Scientist: How does a small helical binder grip a surface that mixes charged side chains with exposed rings and loop backbone? That is the problem at this site on an ASCH domain-containing protein from Nitrosomonas marina.

The target sequence is: MKPLFIPLNAWAYEQFEAGTKTDELRRYGPRWNEKTCIPGRPAILSRGYGTKNRMSGTISAFKKVHGSQLNSAYKEAVLRVYGTLDIDVAVISITDLEDIK

The starting minibinder is: NKEEEDNLKLAEVQELIDKAEGGPEEWEKYKKMTFEEFANEIIKKLENNEIFKEVMSDPKLAKTVYKMLKDEWKLYKKMQ

Co-folded model of the target and the binder:
């Protein structure tokens, strides 16, 4: 199965790299759903769309959570990016991260 | 460097596109659109966004954005 490509802003990439971030939050929809974010599927985490800073990982879990039901830290992140909690959020858990050279 | 900055801007544009696509009501409309109709609607929603305008002013980056839009449109065609 082709890896799921996950382009990240610099902050999010660095947090995954440091091990302090294990979940990526995206708007639930045709790109981020139960059919694309399948537990066990390989993932490629990329610092932007470049090819020089990437990690491989494995999707360990997927949850569809309404923004209003998220914990407070995740609510803040969703509000910062999307400006509303009135959306369904794809909570994508990723493990086994390794840098790609 | 400029290449790295451009690639980060493209990731931000993908987030903007995802936001502009809206919810299930809009998704039902997108399934019936041609690619050109879909792309024009998303571009219109983002035309005043400063990062989007900057990215679209560069022909090389704009080409990548159209590829992003094509990939999203294909996903709508596969839904249901």
């Amino acid at each position: 199965m082709k890896p799921l490509f996950i382009p990240l802003n610099a902050w999010a990439y660095e947090q995954f790299e440091a091990g302090t971030k294990t979940d990526e939050l995206r708007r639930y929809g045709p790109r981020w759903n139960e059919k694309t974010c399948i537990p066990g599927r390989p993932a490629i985490l990329s610092r932007g769309y470049g090819t020089k800073n990437r990690m491989s990982g494995t999707i360990s879990a997927f949850k569809k959570v309404h923004g209003s039901q998220l914990n407070s830290a995740y609510k803040e992140a969703v509000l910062r990016v999307y400006g509303t909690l009135d959306i369904d959020v794809a909570v994508i858990s990723i493990t086994d991260l390794e840098d790609i050279k | 460097n400029k290449e790295e900055e451009d690639n980060l801007k493209l990731a931000e544009v993908q987030e903007l596109i995802d936001k502009a696509e809206g919810g299930p009501e809009e998704w039902e409309k997108y399934k019936k659109m041609t690619f050109e109709e879909f792309a024009n609607e998303i571009i219109k929603k983002l035309e005043n966004n400063e990062i989007f305008k900057e990215v679209m002013s560069d022909p090389k980056l704009a080409k990548t954005v159209y590829k992003m839009l094509k990939d999203e449109w294909k996903l709508y065609k596969k839904m249901q």

Colleague: It has to cover nonpolar patches without leaving polar groups buried and unpartnered. The binder lays helix 1 along the site, with help from helices 2 and 5. All structures and binding outcomes here come from computation, and none from measurement. Each candidate is compared with the template, meaning the best design so far.

Scientist: What does M68→Q do in the binder's helix 5?

Colleague: Predicted stability is about unchanged, so the template stays. M68 rests against the target's Y49, and glutamine keeps that contact while adding a hydrogen bond. The bond may only repay the cost of taking an amide out of water.

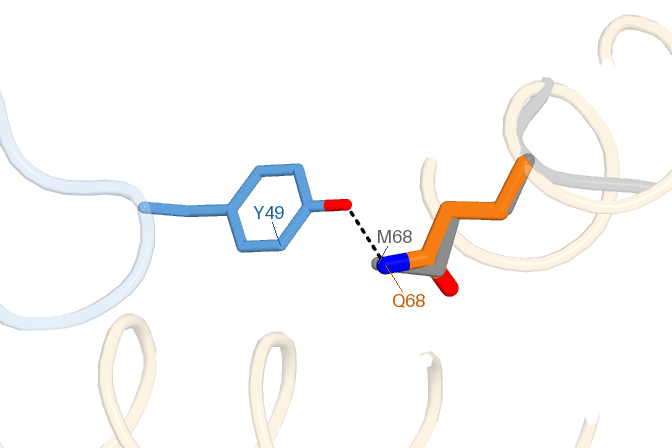
M68→Q beside the target's Y49, with the old side chain in gray, the new one in orange and target residues in blue. Only one of the repeated predictions is pictured each time, with dashes for its possible hydrogen bonds; only those that persist from model to model count as bonds in the text.

Scientist: And Q14→F, in helix 1?

Colleague: That is predicted to stabilize the complex, and it becomes the template. Glutamine hydrogen-bonds to the target's R31 and Y49. Phenylalanine gives up those bonds but nestles among P7, R31, W32 and Y49, whose rings and flat guanidinium probably suit an aromatic partner. Elsewhere, the binder's E3 gains a salt bridge to target K52, and its T64 meets Y49.

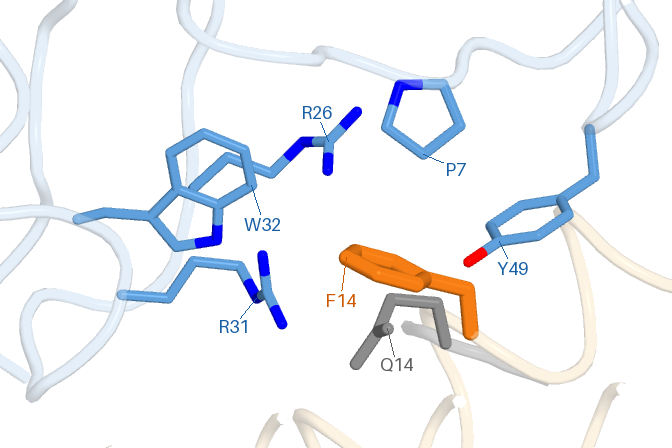
Q14→F with target residues P7, R26, R31, W32 and Y49.

Scientist: What about N7→E, earlier in that helix?

Colleague: The prediction is a large stabilization, so this mutation is carried forward too. Asparagine already has a backbone-to-backbone hydrogen bond with the target's Y49. Glutamate keeps it, extends contact along the loop from G48 to K52, and hydrogen-bonds to the backbone of T51 and K52. A carboxylate plausibly suits backbone NH groups near a lysine. The binder's E4 loses its salt bridge to target R47 along the way.

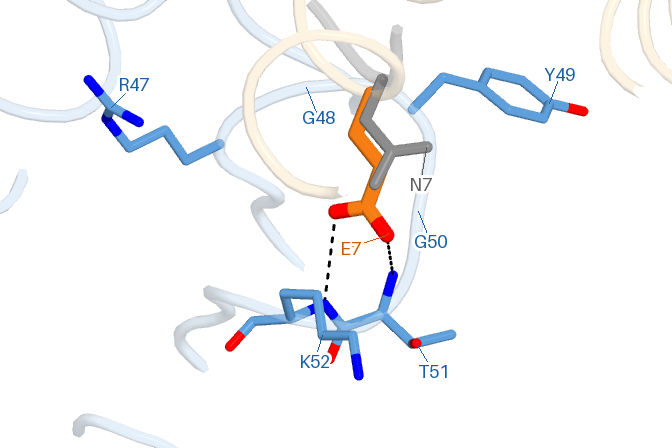
N7→E alongside the target's R47 to K52.

Scientist: Suppose that position turns nonpolar, with E7→L?

Colleague: Leucine is predicted to destabilize the complex sharply, and E7 stays. The backbone bond to the target's Y49 survives, but leucine's side chain cannot hydrogen-bond to T51 or K52. The binder's E3 also loses K52. Hydrophobic bulk seems a poor substitute for a polar partner here.

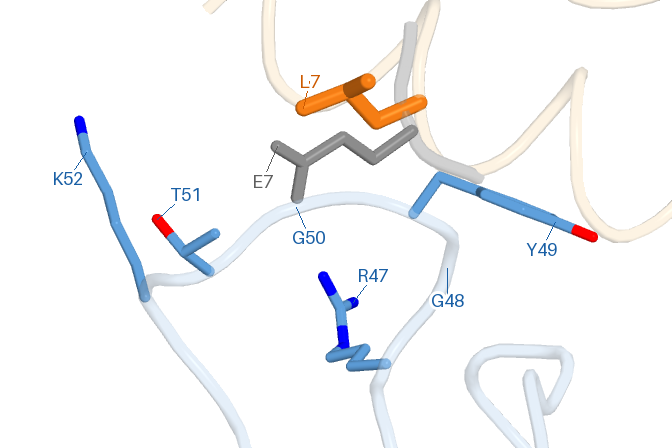
E7→L alongside the target's R47 to K52.

Scientist: How does A11→V fare, a turn along helix 1?

Colleague: It is neutral in the predictions and is not kept. Alanine touches the target's G48, while valine also reaches P7, L8, N9 and Y49. There is evidently room, but wider contact brings no clear gain, perhaps because valine is less comfortable in a helix.

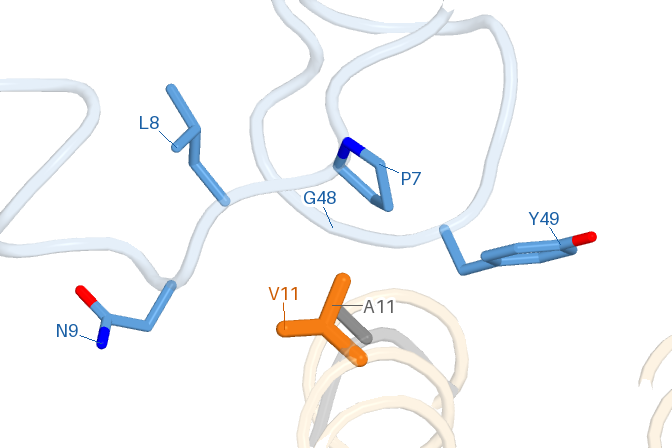
A11→V with target residues P7, L8, N9, G48 and Y49.

Scientist: What happens with F14→Y?

Colleague: A large destabilization is predicted, so the template keeps phenylalanine. Tyrosine still lies against the target's P7, R31 and Y49, and even hydrogen-bonds to R31, but it loses W32. I infer that accommodating the hydroxyl shifts the ring from its better seat.

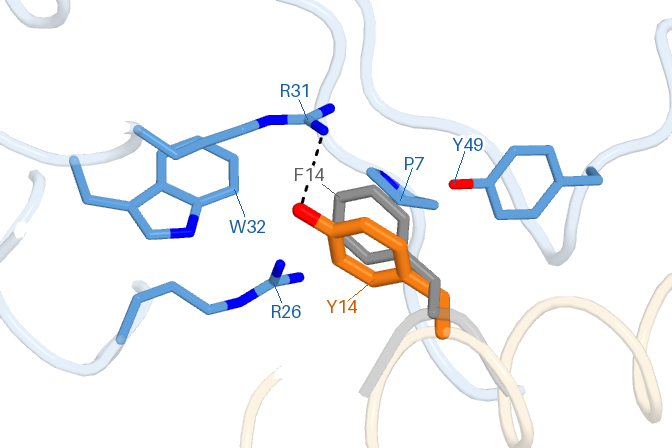
F14→Y with target residues P7, R26, R31, W32 and Y49.

Scientist: And G23→R, in the loop after helix 1?

Colleague: Predicted stability hardly moves, and glycine remains. It only grazes the target's R27, whereas arginine forms a salt bridge and a hydrogen bond with target D86. The binder's E21 also pairs with R27. Water may compete well for such peripheral charges, leaving little net benefit.

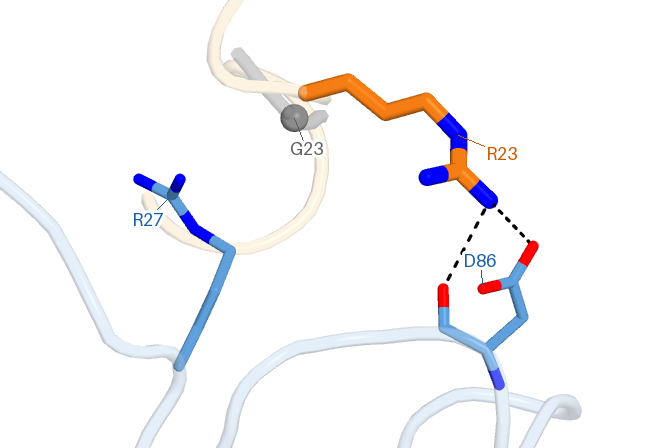
G23→R with the target's R27 and D86.

Scientist: Back in helix 5, what does M68→Y give?

Colleague: It is predicted to destabilize the complex severely and is dropped. Methionine sits against the target's Y49, but the tyrosine candidate cannot be placed reliably, so its contacts are unknown. Since glutamine is tolerated, a space suited to slim, flexible side chains is a reasonable guess.

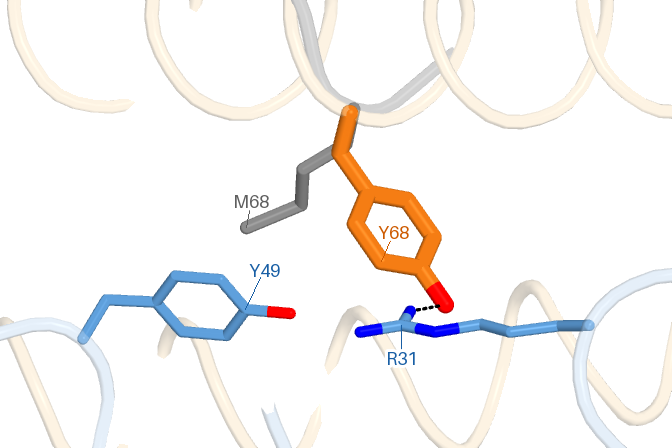
M68→Y with the target's R31 and Y49.

Scientist: What about the binder's W27→Y, in helix 2?

Colleague: This candidate is predicted to stabilize the complex and takes over as the template. Tryptophan touches the target's G29 and P30, and tyrosine only P30. A hydrogen bond to target R27 involving the backbone also passes from the binder's G22 to E21. The smaller ring may let this edge settle better, though the contacts alone don't explain the gain.

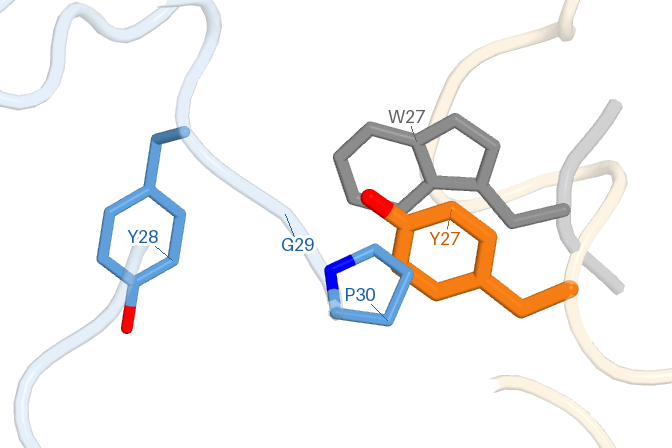
W27→Y with the target's Y28, G29 and P30.

Scientist: How about L75→I, in helix 5?

Colleague: The complex is predicted to be much less stable, so leucine stays. Both isomers touch the target's P30 and R31, which offers no local explanation. Farther away, the binder's E3, E4 and E7 each lose contact with part of the target. Branching close to the backbone might nudge helix 5 and alter the whole fit.

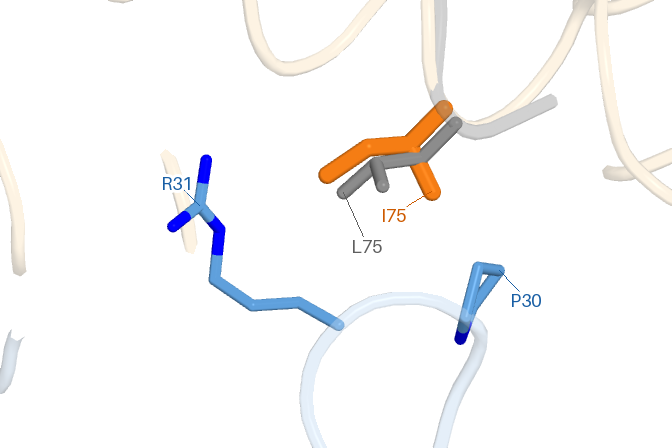
L75→I with the target's P30 and R31.

Scientist: What does E4→Q do near the start of helix 1?

Colleague: It is predicted to destabilize the complex, and the template is retained. Here E4 lies against the target's K52 and hydrogen-bonds to N53, while glutamine merely brushes N53. The binder's E7 loses its bond to the K52 backbone as well. With shape so similar, the missing negative charge is the likely cause.

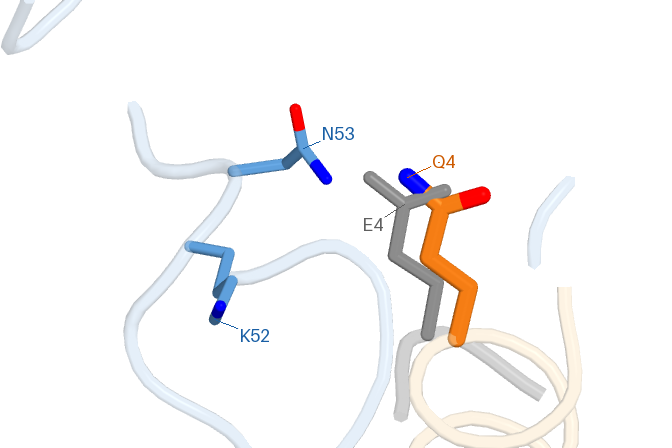
E4→Q with the target's K52 and N53.

Scientist: And E15→I, farther down that helix?

Colleague: The predictions put it level with the template, which stays. Glutamate touches the target's V81, and isoleucine touches R26 instead. One contact replaces another, suggesting that this position does not depend on charge.

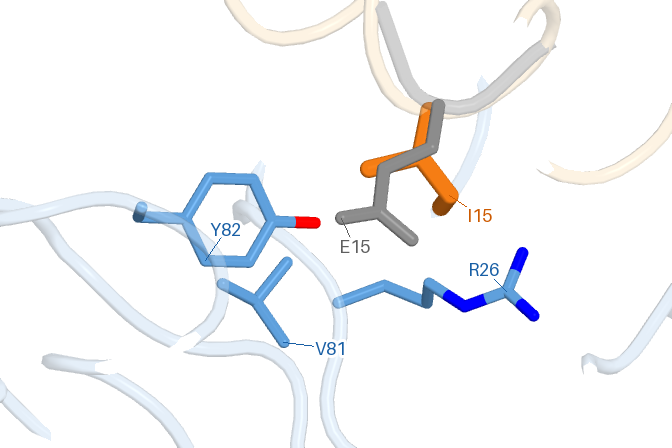
E15→I with the target's R26, V81 and Y82.

Scientist: What if a charge is reversed, with E7→K?

Colleague: That is predicted to destabilize the complex greatly, and it is set aside. Glutamate fits along the target's G48 to K52 loop, whereas lysine yields no dependable binding geometry. It probably suffers from bringing positive charge toward K52, and it cannot accept bonds from backbone NH groups.

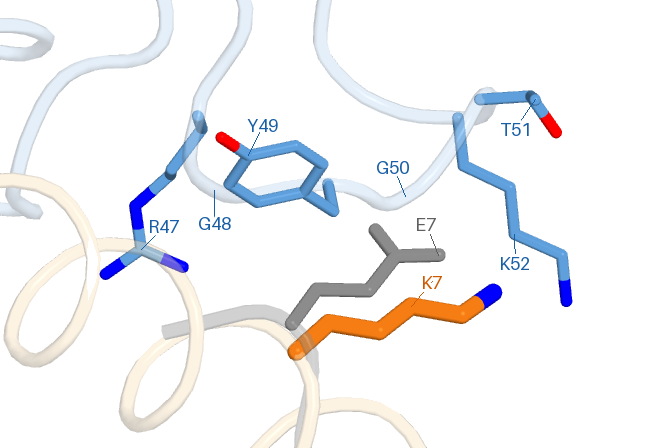
E7→K alongside the target's R47 to K52.

Scientist: How does K19→P behave, at the end of helix 1?

Colleague: Heavy destabilization is predicted, so lysine remains. K19 lies against the target's V81 and Y82 and hydrogen-bonds to the V81 backbone. Proline loses all that and only skims target R27. Lacking a backbone NH, it may also distort the helix, consistent with the contacts lost at the binder's E3, E4 and E7.

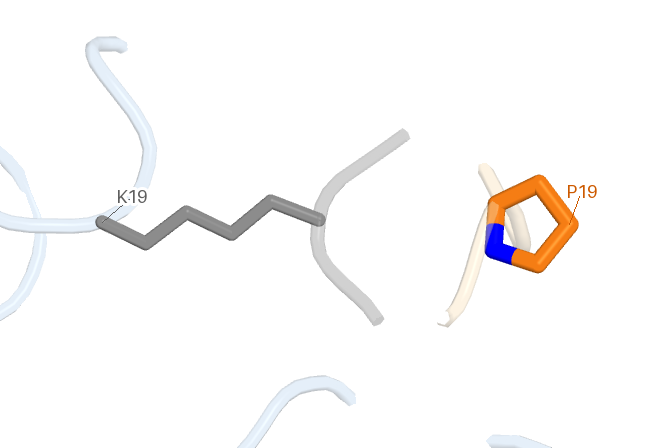
K19→P, with the old binder laid onto the new pose and no target residue close enough to draw.

Scientist: And the shorter acid, E7→D?

Colleague: Predicted stability is essentially the same, and the template keeps glutamate. Aspartate holds the target's G48, Y49 and G50, including the backbone bond to Y49, but no longer reaches K52. Taken with asparagine, leucine and lysine, this suggests that negative charge matters more here than any particular bond to K52.

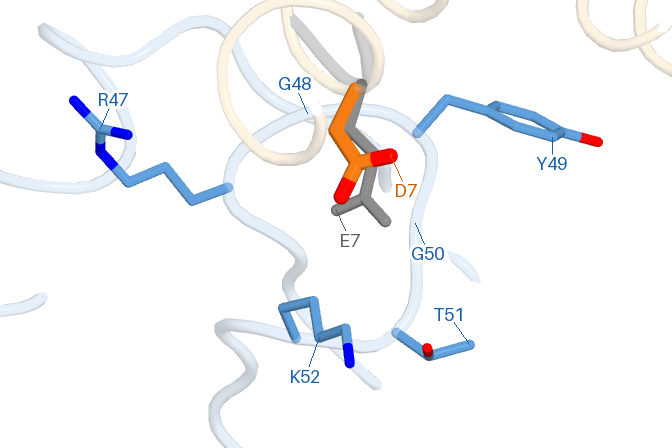
E7→D alongside the target's R47 to K52.

Scientist: What does F14→Y do now that the template carries Y27?

Colleague: Again it is predicted to destabilize the complex strongly, and F14 stays. Tyrosine once more gains a hydrogen bond to the target's R31 and loses W32. Seeing this in both backgrounds supports the inference that the pocket prefers a ring without a hydroxyl.

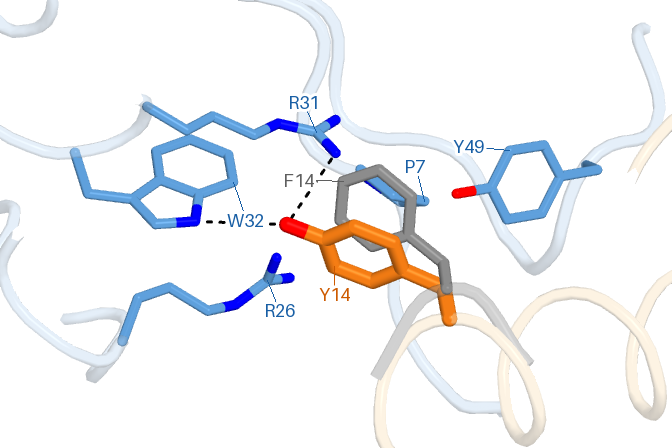
F14→Y in the Y27 template, with target residues P7, R26, R31, W32 and Y49.

Scientist: What about T64→D, in helix 5?

Colleague: The candidate is predicted to be far less stable as a complex and is not adopted. Threonine leans on the target's Y49, while aspartate makes no lasting contact, and the binder's E3 and E7 lose touch with K52. A carboxylate is probably a poor replacement for threonine's methyl group against a ring.

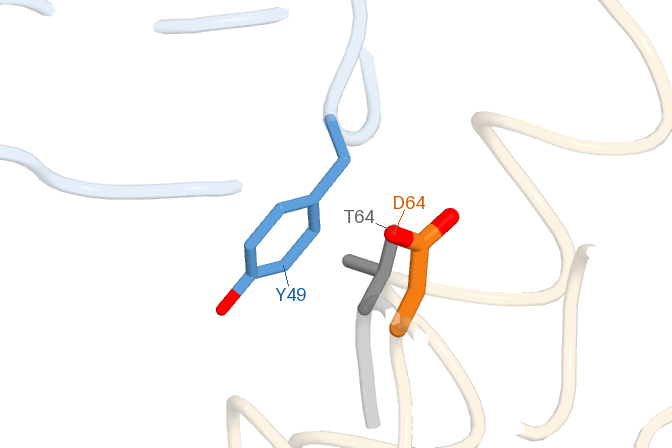
T64→D beside the target's Y49.

Scientist: And K19→M?

Colleague: Methionine is predicted to destabilize the complex, so it is not kept. It preserves contact with the target's Y82 and has a backbone-mediated hydrogen bond with R27, but loses V81. The binder's E15 also comes close to the like-charged target E24. As with proline, the missing amino group may matter, although methionine's flexible chain appears to soften the loss.

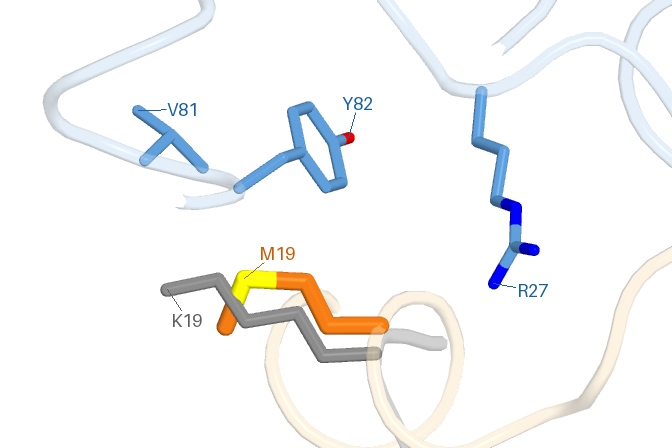
K19→M with the target's R27, V81 and Y82.

Scientist: Which design comes out best overall?

Colleague: The one carrying N7→E + Q14→F + W27→Y. It is predicted to form a much more stable complex than the starting design, with a confidently modelled interface.

Its sequence is: NKEEEDELKLAEVFELIDKAEGGPEEYEKYKKMTFEEFANEIIKKLENNEIFKEVMSDPKLAKTVYKMLKDEWKLYKKMQ

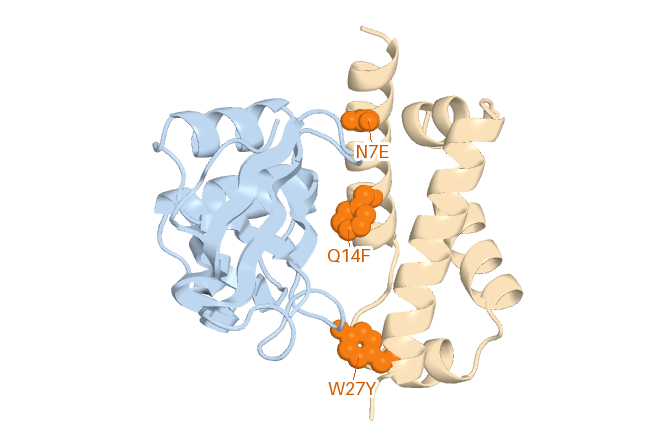
The final complex, with the target in pale blue, the binder in pale orange and side chains that differ from the start as orange spheres.

Scientist: So what does this target want from a binder?

Colleague: The predictions favor acidic side chains at the start of helix 1, facing the target's loop around K52. Binder position 7 takes glutamate or aspartate, position 4 prefers glutamate to glutamine, and E3 supplies a salt bridge. Position 14 wants phenylalanine among the target's P7, R31, W32 and Y49, and position 19 favors lysine against V81 and Y82.

Around the target's P30, the predictions prefer tyrosine at binder position 27 and leucine at 75, while the untested E72 pairs with target R31. Against target Y49, they favor threonine at 64 and methionine or glutamine at 68. Positions 11, 15 and 23 tolerate the changes tried, without clear gain.

They argue against leucine or lysine at 7, tyrosine at 14 or 68, proline or methionine at 19, aspartate at 64 and isoleucine at 75. An extra hydrogen bond or salt bridge is no guarantee of better predicted binding, because the side chain must also suit the shape and charge of its surroundings.